# Minibinder variants against small ribosomal subunit protein bS6

The target was small ribosomal subunit protein bS6 from unclassified Elusimicrobiota.

Target sequence: MQIYETVLILKSVLADPEVVEFVEKTKLTISGESGELVSHEIWGRRKLTHIIGKAREGIYVYLKYKGTPGLLKKMAHNFSVSDTVLREMTVLLRDRKMREKKPKKIKPAVAPAAAVQA

Starting binder sequence: SEAEEQRRMSAVIQIFLDAVREALETVRRYGGQMSRGEVRRRLRAIEHVIDFLEIMENDFNPSQKRQLRENRALLERLKAQ

Backbone model:
């Protein structure tokens, strides 16, 4: 089991109940893959520094969850095919003590986004 | 409140910036012990996160903006190697 932190930018046209429903569906996906949603936060609508397509703002959602790499792949796939997800970013946090060992066993602090999204 | 939400967001942003820096330092220090493909894969993953963080830059404090620029600069230097 590894700990992942994901930030999503959702389309700003979603109403508040639709954002809550998106989080609940995501929680079900996590639990269905034997993971655990540790915490989440809905940070609300925010102006994007860079426009994404035509979107000038987005709804930020933060997720902290435990799971396997298989769950991460399923999450990335679900986000990539979703009409409501503008962008996603996931970070795999690792124990700082592992940096004192040779890197052959050290996992990256950042999950490979290309491998997950592909 | 909005102020409390901003503080929570800022704390998470800092975690991401630190994680990116640690990932960059791992490649900088240990990249010679990795295959060229592994280095490229790691740098692409790091760049994806930096690109995303640049979208959020309006919500960063000045120290976080500087750290983002330093992370981007180190990334570009490592890509050129």
């Amino acid at each position: 089991m590894q700990i992942y932190e994901t930030v999503l930018i959702l389309k700003s046209v979603l109403a508040d109940p639709e954002v809550v429903e998106f989080v609940e569906k995501t929680k079900l996906t996590i639990s269905g893959e034997s993971g655990e949603l540790v915490s989440h936060e809905i940070w609300g609508r925010r102006k994007l520094t860079h426009i994404i397509g035509k979107a000038r703002e987005g709804i930020y959602v933060y997720l902290k969850y435990k799971g396997t790499p298989g769950l991460l792949k399923k999450m990335a796939h679900n986000f990539s095919v979703s009409d409501t997800v503008l962008r996603e970013m996931t970070v795999l946090l690792r124990d700082r003590k592992m940096r004192e060992k040779k890197p052959k066993k050290i996992k990256p602090a950042v999950a490979p986004a290309a491998a997950v999204q592909a | 409140s909005e102020a409390e939400e901003q503080r929570r967001m800022s704390a998470v942003i800092q975690i991401f910036l630190d994680a990116v820096r640690e990932a960059l330092e791992t490649v900088r220090r240990y990249g010679g012990q990795m295959s060229r493909g592994e280095v490229r894969r790691r740098l692409r993953a790091i760049e994806h996160v930096i690109d995303f963080l640049e979208i959020m830059e309006n919500d960063f404090n000045p120290s976080q903006k500087r750290q983002l620029r330093e992370n981007r600069a180190l990334l570009e230097r490592l890509k050129a190697q």

All structures and effects on binding described here were computed, and none was measured.

## 1. Positions 33 and 52

Swapping Q to M at position 33 and F to K at position 52 gave a far poorer predicted binder. F52, on the binder's second helix, had rested against target V7, I9 and R87 through M89. In a shifted pose, lysine reached only M89 and the E88 backbone. Position 33 made no stable contact, so a charge on this largely nonpolar patch was the likelier cause.

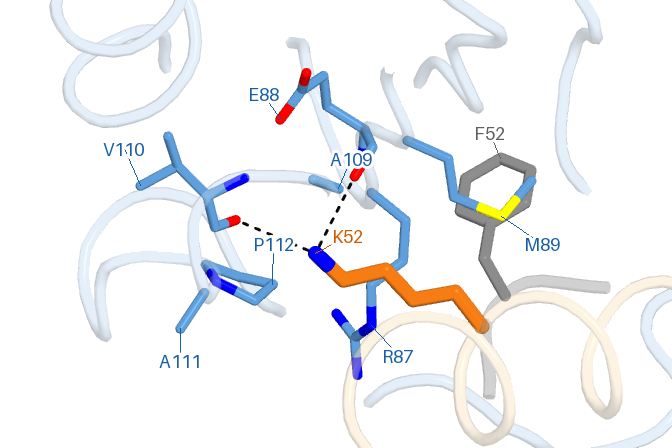
F to K at position 52 near target R87, E88 and M89, with the old side chain gray, the new one orange and target residues blue. Here and below, any dashes link polar atoms that lie close in one sampled model; the discussion ignores those that don't recur across predictions.

## 2. Positions 6 and 56

With Q to D at position 6 and M to F at position 56, the modelled interaction became much weaker. D6 gained a salt bridge to target R46, and F56 met target Y60 as methionine had. However, binder E5 left target W43, and binder N58 lost its hydrogen bond to the target's K47 backbone. The rigid ring may have fitted poorly, though neither swap was tested alone.

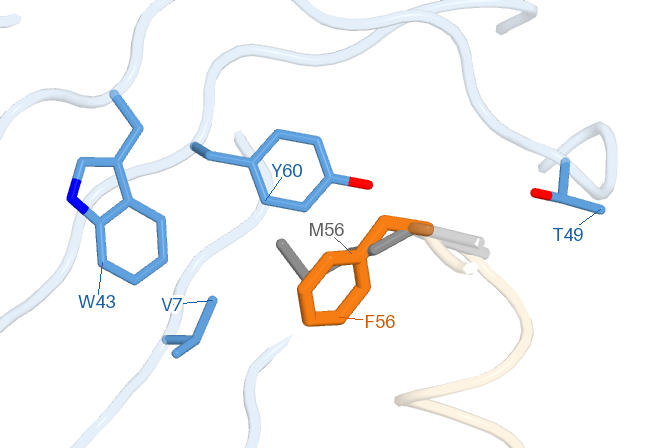
M to F at position 56, with target V7, W43, T49 and Y60.

## 3. Position 30

The swap of Y to L at position 30 left predicted binding essentially unchanged. Neither side chain at this first-helix site engaged the target consistently, and the starting design remained the parent sequence.

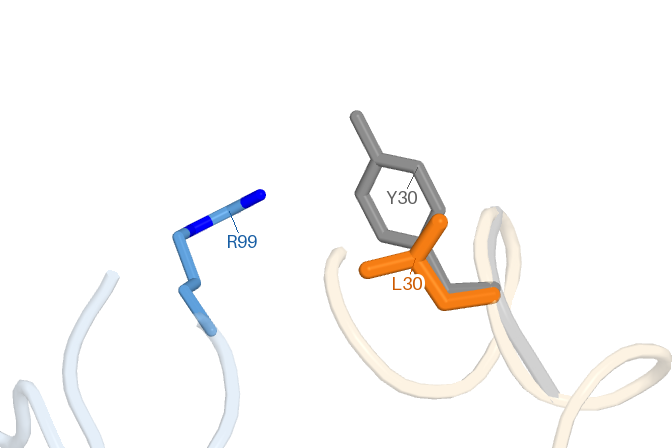
Y to L at position 30 near target R99, with the old binder overlaid on the new pose.

## 4. Position 5

Changing E to I at position 5 strengthened the modelled interaction. The glutamate, on the first helix, had lain against target W43 and paired with target R46. Isoleucine kept the W43 contact while binder E2 took over the salt bridge. A nonpolar side chain probably suited the indole ring better. This variant became the parent sequence.

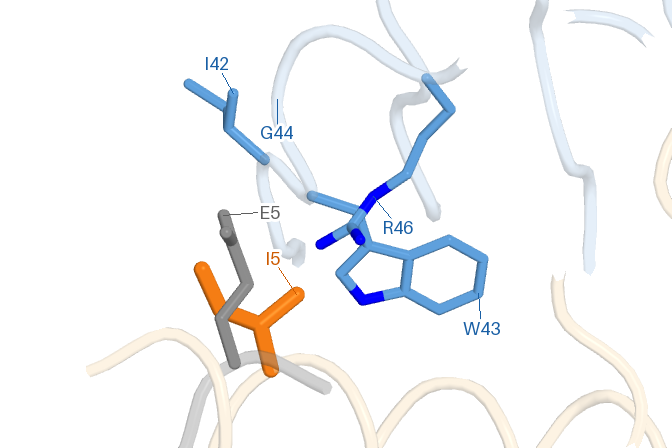
E to I at position 5, beside target W43 and R46.

## 5. Positions 5 and 8

The calculation was indifferent to I to M at position 5 combined with R to S at position 8. Methionine still covered target W43, while serine replaced the salt bridge to target E41 with a hydrogen bond. A new salt bridge between binder E22 and target R94 may have compensated. Neither swap was retained.

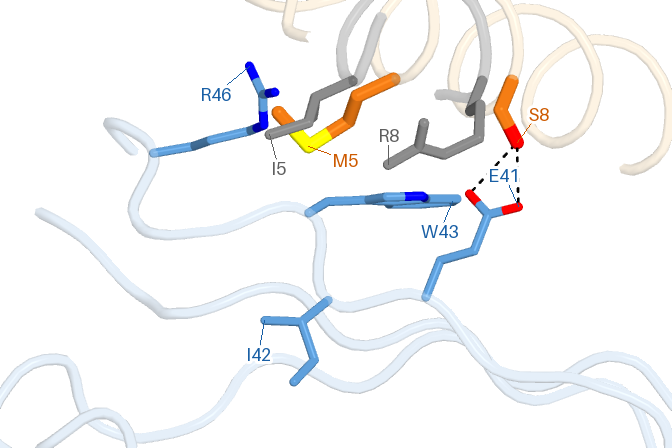
I to M at position 5 and R to S at position 8, with target E41 and W43.

## 6. Positions 5, 58 and 59

A variant carrying I to M at position 5, N to D at position 58 and D to E at position 59 was a better predicted binder. M5 stayed on target W43. D58 kept its hydrogen bonds to target T49 but lost the one to the K47 backbone. The longer E59 lay along target R46 while preserving the salt bridge, which plausibly helped, although no swap was isolated. All three entered the parent sequence.

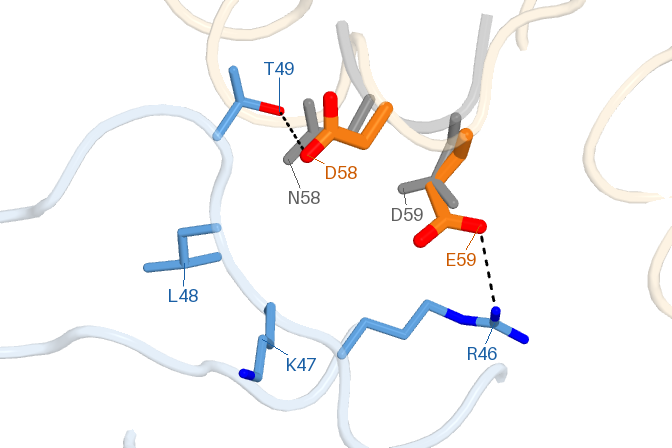
N to D at position 58 and D to E at position 59, alongside target R46 through T49.

## 7. Positions 5, 16 and 58

Together, M to I at position 5, F to M at position 16 and D to N at position 58 were disfavored by the calculation. Two swaps restored earlier residues and their contacts. On the first helix, F16 had spanned target E5, V7 and M89 through V91, whereas methionine reached only V91. Losing the broad aromatic ring seemed the likeliest explanation.

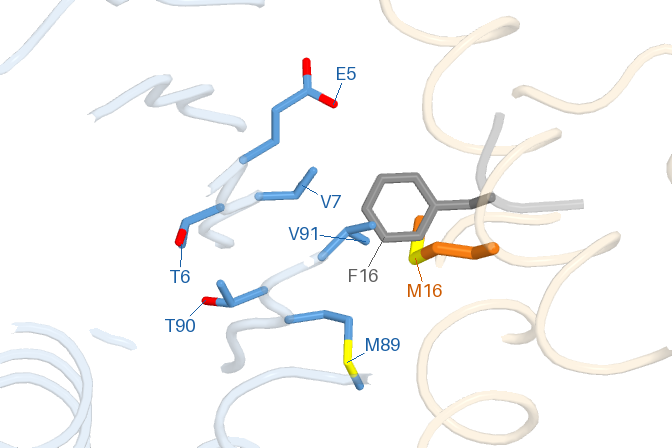
F to M at position 16, with target E5 through V7 and M89 through V91.

## 8. Positions 45 and 48

Swapping A to R at position 45 and H to K at position 48 made the design less likely to bind, by the model. Binder H48 had hydrogen-bonded to the backbone of target E88, but lysine merely grazed target A114. R45 only brushed target A111 and P112, probably too little to replace that bond.

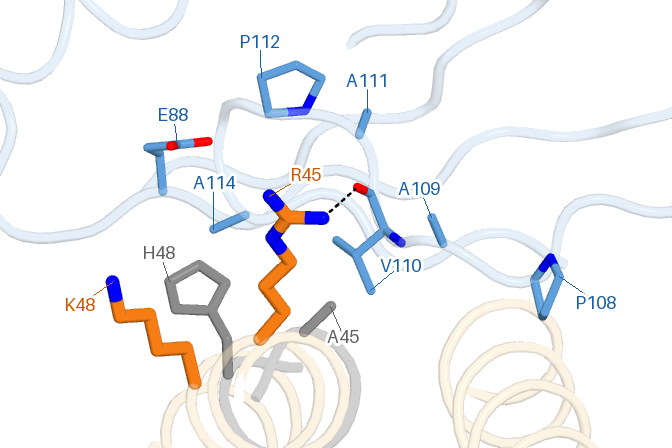
A to R at position 45 and H to K at position 48, with target E88, A111, P112 and A114.

## 9. Position 54

After E to H at position 54, the modelled interaction was about as strong as before. Both residues only skirted target T49 and H50, suggesting that the negative charge mattered little. The parent sequence was kept.

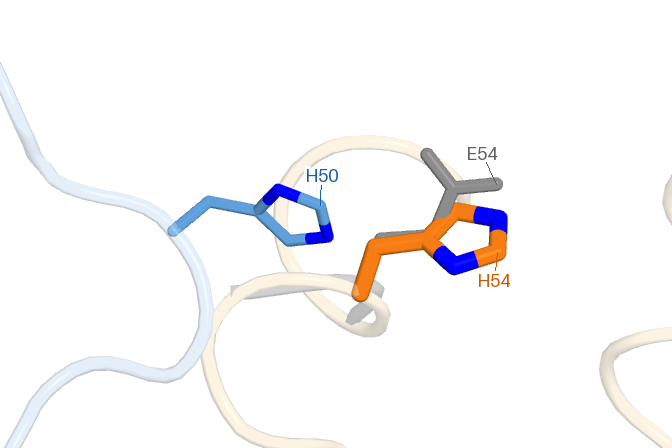
E to H at position 54, near target H50.

## 10. Positions 42, 45 and 52

Combining R to L at position 42, A to K at position 45 and F to L at position 52 produced a poorer predicted binder. L42 and K45 picked up target P108 and P112, respectively. L52 lacked the ring's contacts with target V7 and Y60, and binder I55 left target I9. Poorer packing on the strands may have outweighed the loop contacts, but the swaps could not be separated.

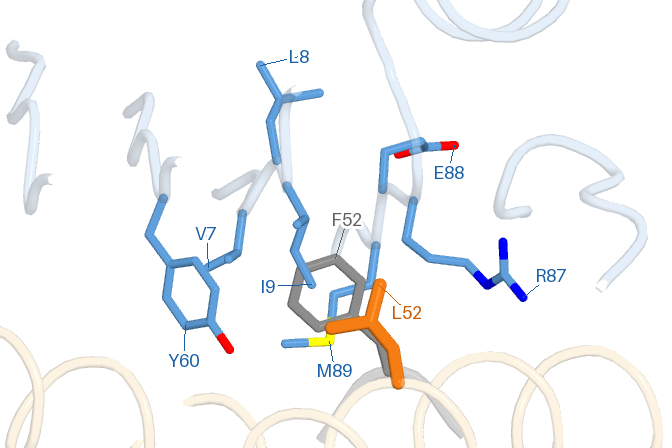
F to L at position 52, with target V7, I9, Y60 and R87 through M89.

## 11. Position 23

The swap of A to Q at position 23 made no appreciable difference to predicted binding and was not kept. Glutamine reached target P108 and A109, where alanine had no persistent partner. That loop may have been too mobile for the contacts to add much.

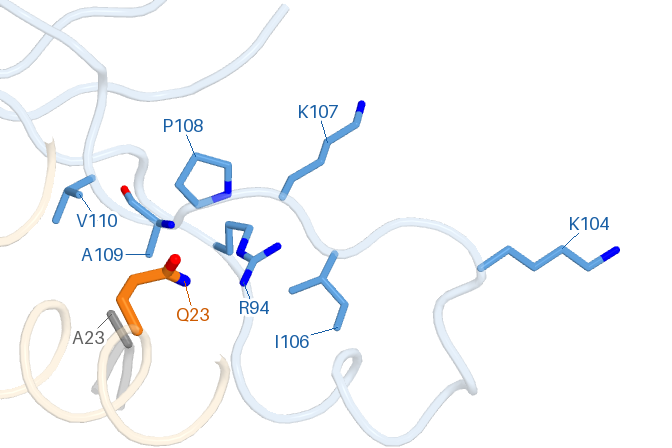
A to Q at position 23, near target I106 through V110.

## 12. Position 55

With I to L at position 55, the model found binding about equally likely. Leucine kept the backbone-mediated hydrogen bonds to target T49 and the contacts with target I9 and I52, trading L48 for H50. Either isomer apparently suited the site, and isoleucine stayed.

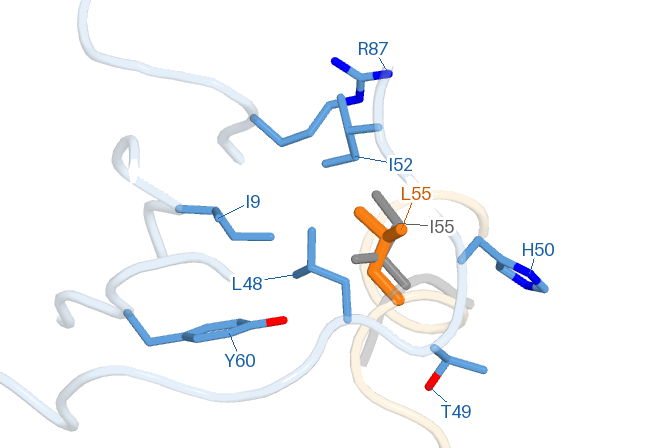
I to L at position 55, among target I9, L48, T49, H50 and I52.

## 13. Positions 8 and 59

The pairing of R to L at position 8 with E to R at position 59 was strongly disfavored by the calculation. Leucine gave up the salt bridge to target E41, and R59 put a positive charge beside target R46 in place of another salt bridge. Lost attraction and added repulsion probably combined, in unknown proportions.

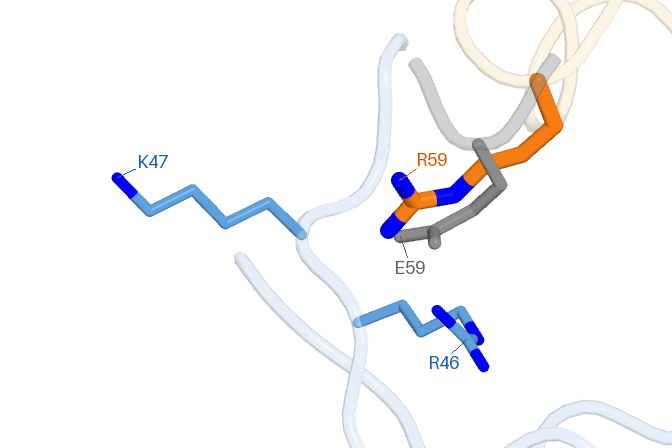
E to R at position 59, beside target R46 and K47.

## 14. Position 45

On its own, A to R at position 45 gave an equivalent predicted binder and was not adopted. Neither residue held a lasting target contact. This pointed to the swap at position 48 as the main liability in variant 8.

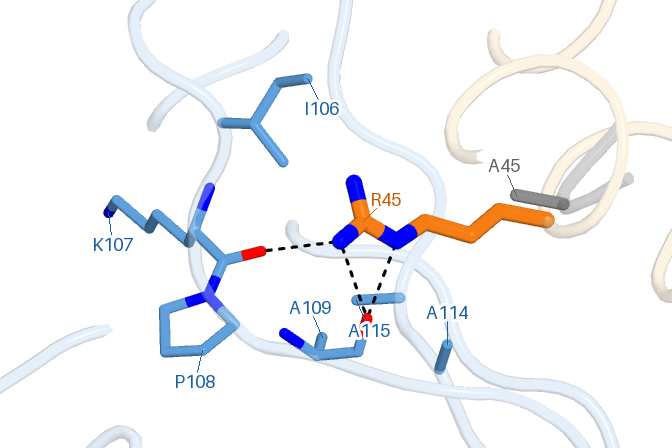
A to R at position 45, with target I106 through A109, A114 and A115.

## 15. Position 44

Changing R to H at position 44 neither strengthened nor weakened the modelled interaction noticeably. Both side chains lacked a regular partner on the target, and the parent sequence stood.

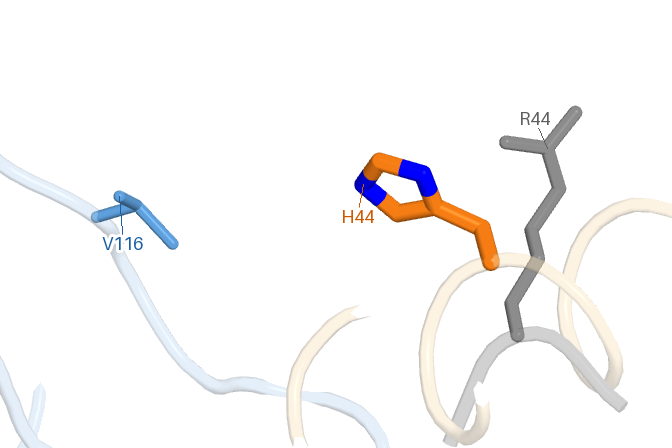
R to H at position 44, near target V116.

## 16. Positions 15 and 52

The variant with I to R at position 15 and F to V at position 52 was favored by the calculation, and both swaps were kept. R15 preserved isoleucine's contact with target E5 and added a salt bridge to it. Valine touched only target R87 and M89, while binder R42 gained a hydrogen bond to the target's I106 backbone. The new polar contacts may have offset the reduced packing, or valine may have been well tolerated itself.

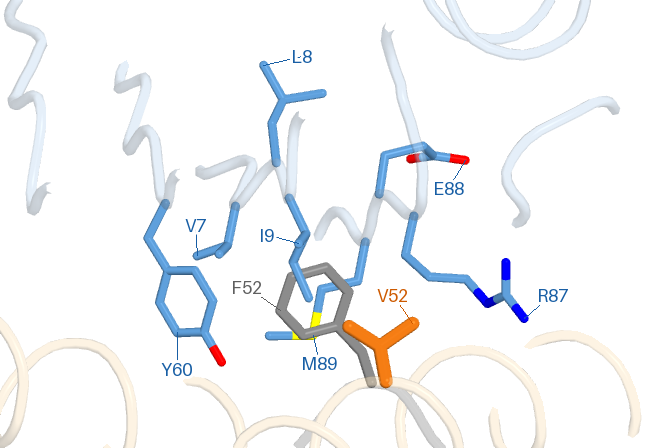
F to V at position 52, with target V7, I9, Y60, R87 and M89.

## The resulting design and the target's preferences

Variant 16 ranked highest overall and was a far better predicted binder than the start. It carried E to M at position 5, I to R at position 15, F to V at position 52, N to D at position 58 and D to E at position 59.

Final binder sequence: SEAEMQRRMSAVIQRFLDAVREALETVRRYGGQMSRGEVRRRLRAIEHVIDVLEIMEDEFNPSQKRQLRENRALLERLKAQ

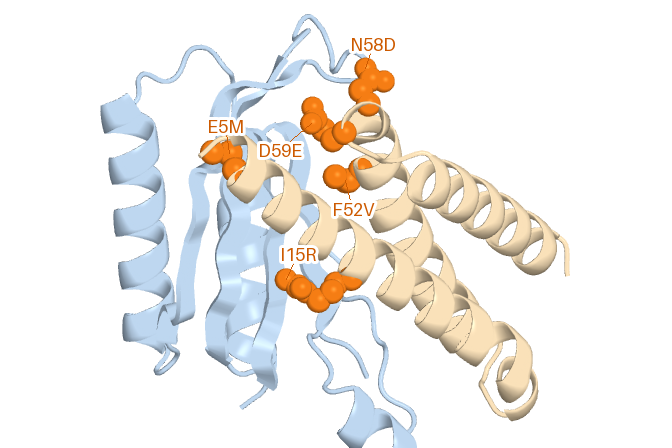
The final complex, with the target pale blue, the binder pale orange and side chains that differ from the start as orange spheres.

The predictions favored nonpolar packing bordered by complementary charges. On the binder's first helix, M5 or I5 joined M9 and V12 on target W43, and aromatic F16 covered target V7, M89 and V91. On the second helix, nonpolar residues at positions 49, 52 and 53 met target M89, and M56 met target Y60. Position 55 accepted I or L, with its backbone bonded to target T49, and H48 bonded to the target's E88 backbone. Around this core, binder R8 and R15 paired with target E41 and E5, while acidic residues at positions 2 and 59 paired with target R46.

Single swaps at peripheral positions 23, 30, 44, 45 and 54 offered little. The calculations argued against a positive charge at position 52 or 59, against replacing F16 or H48, and possibly against an aromatic ring at position 56, although each warning came from variants carrying several swaps.